Side-chain changes in a minibinder against Anaplasma YbeY

The target was endoribonuclease YbeY from Anaplasma.

Target sequence: MPVEVSTIDRKWYRIIRKPKATSQEIVLFALRELKVDRYNPIVSVVLAHDALLLELNHKYRNINKPTNVLSFNYEALSHNCCLGEIFLSIDRLTYESKTLGVEVHAHFTHMLIHGVLHILGYDHEVPEDAQEMQALEIDLLSKRSIENPYLIQE

Starting binder sequence: DLENYLKRIAMNLRVAIAKVLSFLILKREGGAEDSEAAFFTEEELKTILSELDRADEKVQEAIKKVEQQ

In silico complex, binder last:
Amino acid sequence: MPVEVSTIDRKWYRIIRKPKATSQEIVLFALRELKVDRYNPIVSVVLAHDALLLELNHKYRNINKPTNVLSFNYEALSHNCCLGEIFLSIDRLTYESKTLGVEVHAHFTHMLIHGVLHILGYDHEVPEDAQEMQALEIDLLSKRSIENPYLIQE
Amino acid sequence: DLENYLKRIAMNLRVAIAKVLSFLILKREGGAEDSEAAFFTEEELKTILSELDRADEKVQEAIKKVEQQ
């Protein structure tokens, strides 16, 4: 299956059970539920940390802000396309899990789904787009028995 | 299909660049001895990064050329 996962920070193994396999399973679930798995798209997931995401954000986007998920879309959906890359920060995962009071696995699942939606072309720059993306996230998370994360943030 | 091959190469180059950057970060901050970063000196990593950046630039130029066809 063309979901490739790399782990750059060993702390992922202490925080997420079987982080590579879990990442592959979550991404495949999202692609299947969104009915794009038939394209057999290639997705790369890199389980990283704040310092790397900051460097990549600066290098490729000229942005000097921390981010929890950094994604790159390469091409529109087509047969065997190189859909994109998703970079996650373990630092943001653990910090946000604690400050929001959300279980680490639930937040990890949300971050990956968020990244998948980004590489598929969804965004949250304007309110209507944000509402659409958020609704998809809530729907996908509910199918994994994860509570709506946007109710917890208050 | 040439465009697709070039995009796959570009994707792989960025993953490699990210990996080399992570090794450089680890060397700068300490703790590299327990990782694959220990196989390389900081100077070797900087050289590898420079070569990967050059390759990425060439692949990006090639993608733009093919897209204009």

All structures and effects on binding described here were computed, and none was measured in an experiment.

The first candidate, I25A in the binder's first helix, was predicted to weaken binding. Isoleucine had rested against target H49, A51 and L52, whereas the alanine version could not be placed reliably on the target. A lone methyl group probably covered too little of this largely nonpolar patch. The starting design remained the current lead.

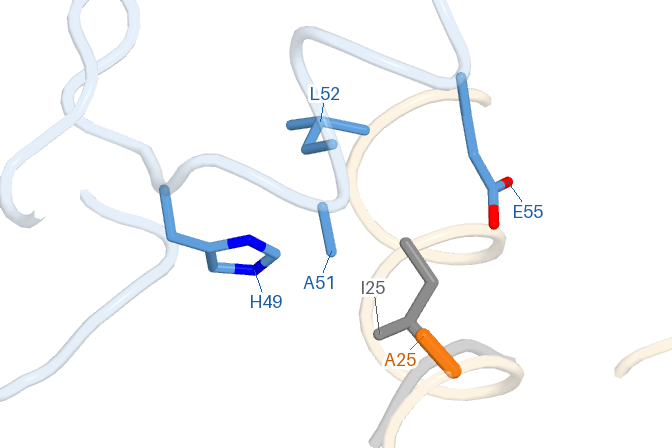
I25A is shown with target H49, A51, L52 and E55, with the old side chain in gray, the new one in orange and target residues in blue. Only one of the repeated predictions is pictured each time, with dashes for its possible hydrogen bonds; the text counts only contacts that most of the models share.

V15T, also in the first helix, left predicted binding about the same. Valine had only grazed target S44 and E85, while the similarly sized threonine formed a hydrogen bond to E85. Polar groups must give up bonds to water before pairing with each other, which may explain why the new bond brought no clear gain. The change was not kept.

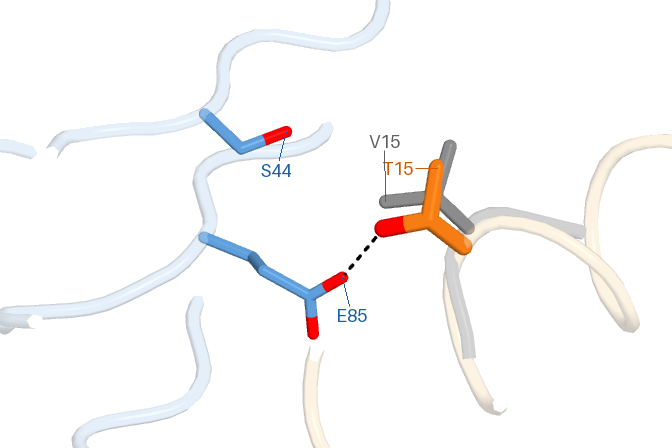
V15T is shown beside target S44 and E85.

Back at binder position 25, I25W was predicted to weaken binding. The model gave no dependable arrangement to compare with isoleucine's fit against target H49, A51 and L52. Tryptophan offers ample nonpolar surface, but its rings are broad and rigid. Together with the alanine result, this suggested that the patch needed a particular size and shape.

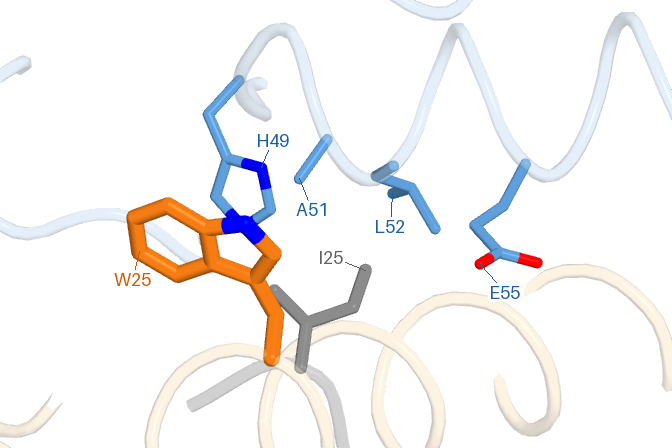
I25W is shown with target H49, A51, L52 and E55.

Predicted binding weakened with A18G, in the first helix. The alanine methyl group had nestled against target L52, L56 and F87, and without it the binder's placement became uncertain. Glycine removes that nonpolar contact and also makes a helix more flexible, so either effect could have contributed.

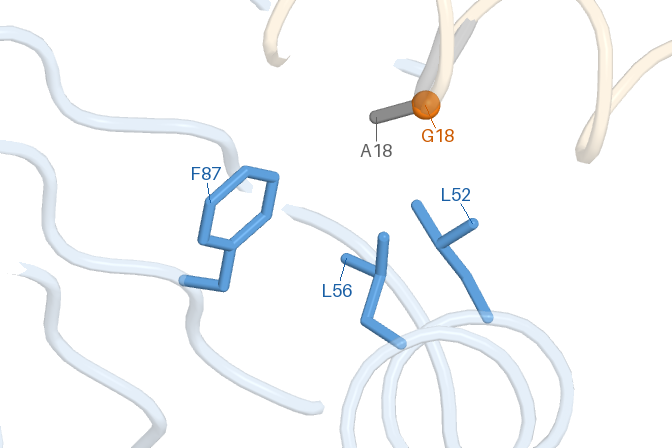
A18G is shown with target L52, L56 and F87.

The neighboring change I17M was predicted to weaken binding greatly. Isoleucine had lain against target K59, whose side chain offers a hydrocarbon stretch below its charged tip. Methionine is also nonpolar, but its flexible, unbranched chain may have held that surface less well. With no trustworthy model of the new complex, the size of the loss went unexplained.

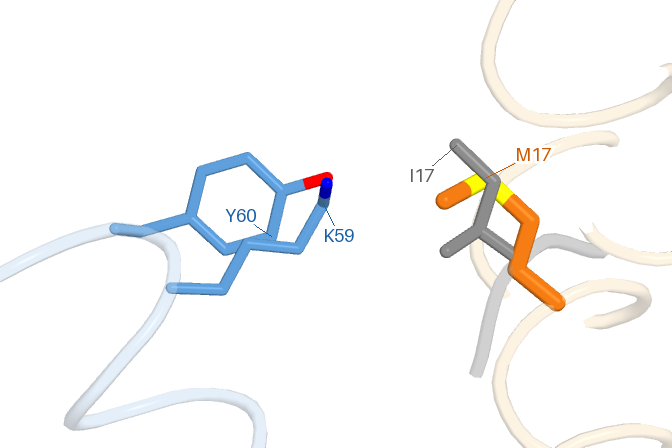
I17M is shown beside target K59 and Y60.

Q68S, near the end of the second helix, made no appreciable difference to predicted binding. Neither glutamine nor serine kept a persistent contact with the target, consistent with a tolerated exchange of polar residues away from the interface. The current lead retained glutamine.

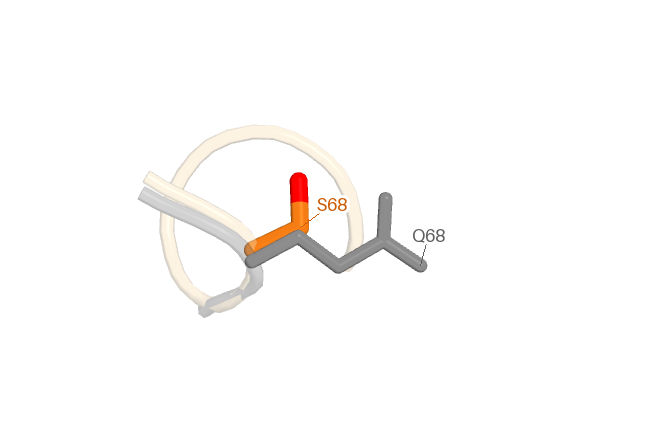
Q68S is shown with no target residue near enough to draw.

With S22A in the first helix, predicted binding again held roughly level. Both serine and alanine sat against target I8, so the serine hydroxyl appeared dispensable for that contact. This change was not carried forward either.

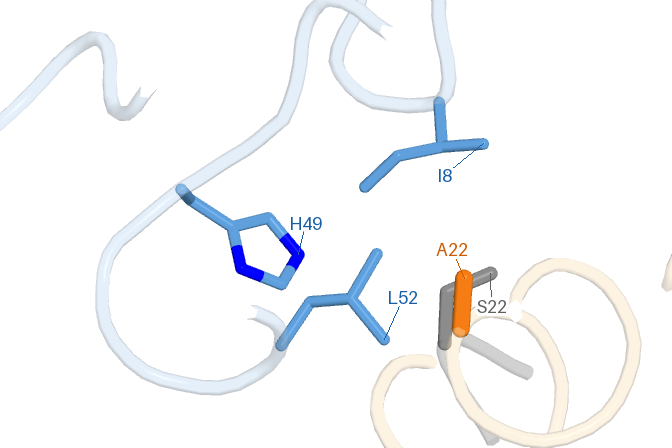
S22A is shown with target I8, H49 and L52.

M11K, in the first helix, was predicted to weaken binding. Methionine had settled among target I42, Y74, C82, G84 and E85, but the lysine candidate had no well-defined bound position. Although lysine might seem a natural partner for target E85, much of the surrounding surface was nonpolar. The cost of burying a charge there plausibly outweighed any attraction.

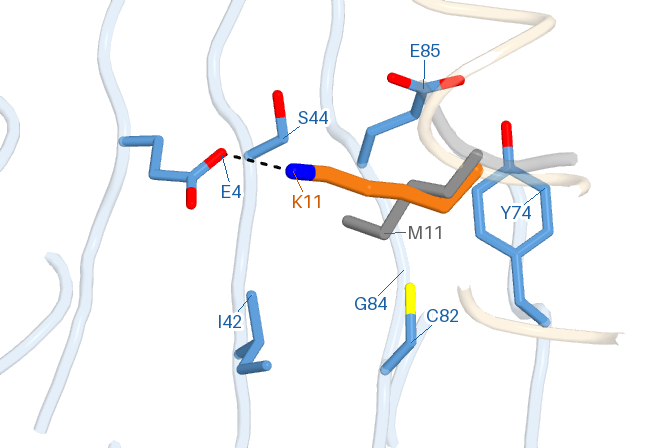
M11K is shown among target residues including I42, Y74, C82, G84 and E85.

The candidate carrying A18P was predicted to weaken binding as well. It yielded no reliable complex in which to look for alanine's contacts with target L52, L56 and F87. Proline lacks the backbone hydrogen needed for helical hydrogen bonding and tends to introduce a kink. The glycine and proline results both fitted a need for a regular helix here.

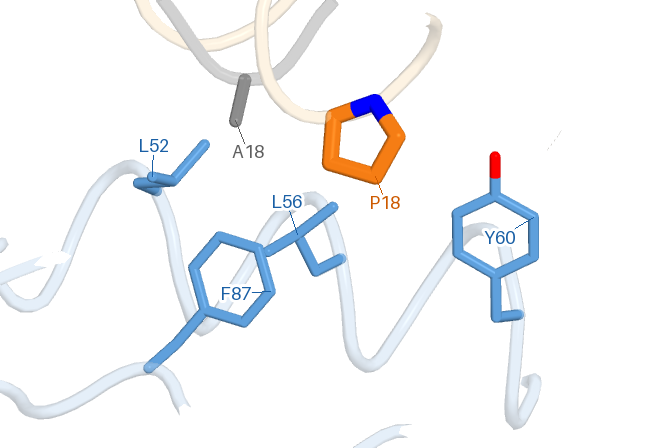
A18P is shown with target L52, L56, Y60 and F87.

M11T weakened binding in the prediction, and the binder's position on the target was left in doubt. Short, polar threonine probably could not span the surface that methionine had covered, from target I42 to Y74 and E85. Read alongside lysine, which had the length but carried a charge, it suggested that binder position 11 needed both reach and nonpolar character.

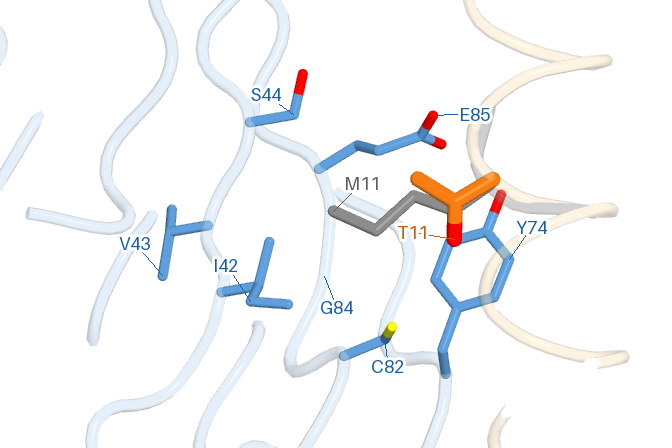
M11T is laid onto the earlier design's pose, with target residues including I42, Y74, C82 and E85.

I25K was predicted to weaken binding sharply. Isoleucine's packing against target H49, A51 and L52 gave way to an unresolved arrangement. Alanine and tryptophan had altered the size of this side chain, and lysine added a charge beside a largely nonpolar patch, a possible reason for its greater cost. The starting design was still the current lead.

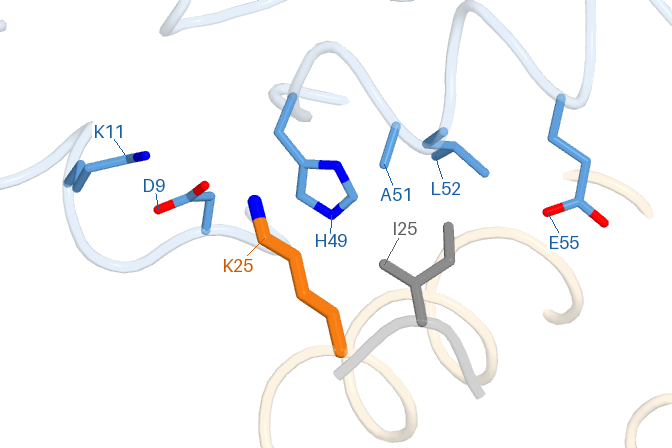
I25K is shown with target residues including H49, A51, L52 and E55.

Q60F, in the second helix, was predicted to strengthen binding greatly. Neither glutamine nor phenylalanine made lasting contact with the target, but over in the first helix, binder R14 gained a salt bridge with target E85. The effect therefore seemed indirect. Phenylalanine may have changed how the binder's helices packed together and so presented R14 more favorably, although the contacts did not establish this. The candidate became the current lead.

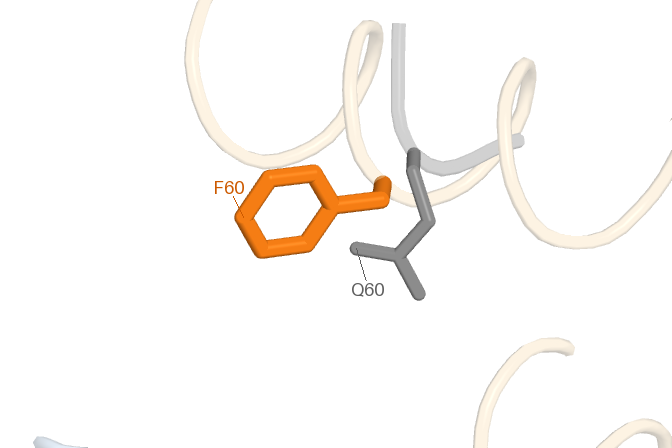
Q60F is shown with no target residue within drawing distance.

Added to that lead, K19Y in the first helix was predicted to strengthen binding further. Lysine had only brushed target S6 and I8, whereas tyrosine lay against both. Its aromatic ring probably offered a broader, firmer surface than the flexible lysine chain. Binder A18 lost its contact with target L56, evidently a tolerable cost. The current lead now carried Q60F+K19Y.

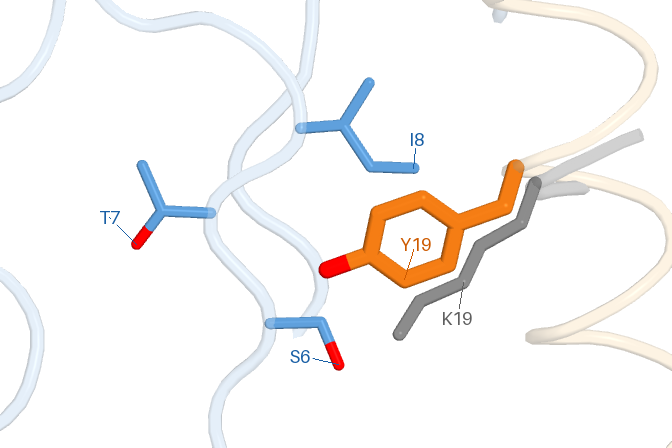
K19Y is shown beside target S6, T7 and I8.

S22Y, about one helical turn along, left predicted binding essentially unchanged. In the current lead, serine made only glancing contact with target I8, H49 and L52, and tyrosine made fuller contact with I8, D9 and H49. However, binder A18 lost its packing against target L52, and binder Y19 lost its packing against target S6. The local gain may have been offset by these losses, and the change was not adopted.

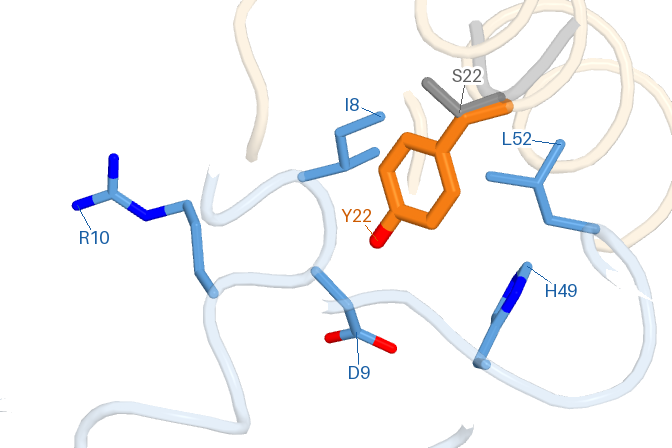
S22Y is shown with target I8, D9, R10, H49 and L52.

At the binder's N-terminal loop, D1N was predicted to weaken binding. Neither residue touched the target consistently. Elsewhere, binder K7 shifted its packing from target Y74 to E75, and binder A10 gained a backbone hydrogen bond to target Y74. Removing a negative charge near the start of a helix can destabilize it, but the contacts gave no clear explanation. Aspartate was retained.

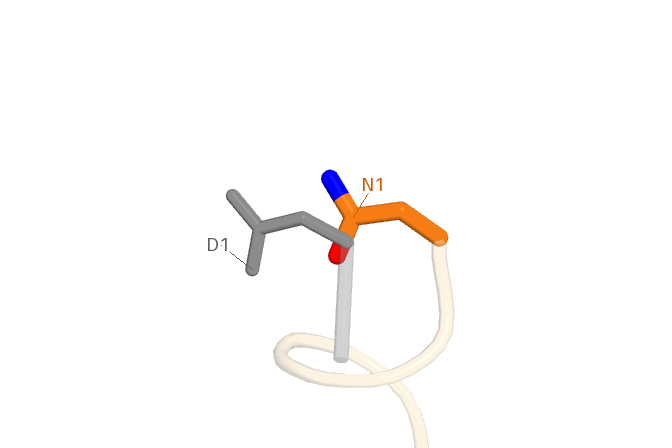
D1N is shown with no target residue close enough to include.

Modelled binding also weakened with N4I, early in the first helix. Asparagine had skimmed target N80, C81 and C82, and isoleucine merely skimmed N80 and C82, so the added nonpolar surface found no snug fit. Binder K7 again moved from target Y74 to E75, and binder M11 lost contact with target S44. The recurrence of the K7 shift hinted that its placement mattered, though neither candidate tested that in isolation.

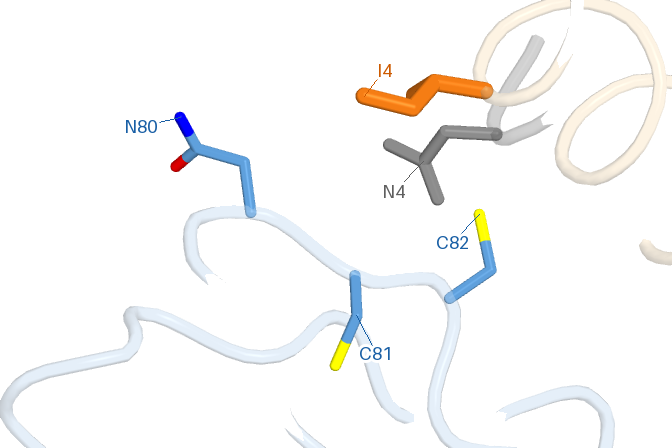
N4I is shown beside target N80, C81 and C82.

The best design overall carried Q60F+K19Y and was predicted to bind far more strongly than the starting design, with a confidently modelled interface.

Final binder sequence: DLENYLKRIAMNLRVAIAYVLSFLILKREGGAEDSEAAFFTEEELKTILSELDRADEKVFEAIKKVEQQ

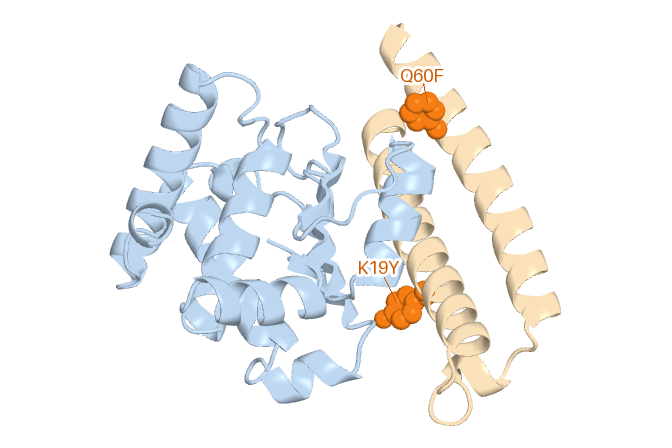
The whole final complex is shown with the target in pale blue, the binder in pale orange and the side chains changed by Q60F+K19Y as orange spheres.

Against this target, the predictions favored a regular first helix bearing well-fitted nonpolar side chains. These were a long, uncharged M11 against target I42, Y74 and C82, a branched I17 against target K59, a small A18 against target L52, and a medium-sized I25 against target H49, A51 and L52. An aromatic Y19 suited target S6 and I8. In the second helix, phenylalanine was favored at position 60 even without a direct contact.

Charged residues completed the modelled interface. Binder R14 formed a salt bridge with target E85 and a hydrogen bond with Y74 while lying against Y60, F72 and F87. Binder K7 hydrogen-bonded to the backbone of target Y74, binder D53 paired with target K59, and binder D56 hydrogen-bonded to target Y60. Further packing came from binder R8 on target I42 and C82, and from the nonpolar binder L21 on target L52. None of these binder positions was varied, so their importance rested on the structure alone.

The predictions disfavored lysine at binder positions 11 and 25, threonine at 11, methionine at 17, glycine or proline at 18, and a much smaller or larger residue at 25, as well as D1N and N4I near the N-terminus. Positions 15, 22 and 68 tolerated the changes tried without benefiting. Overall, the predictions favored preserving the close fit of the first helix and weighing each new contact against any lost elsewhere.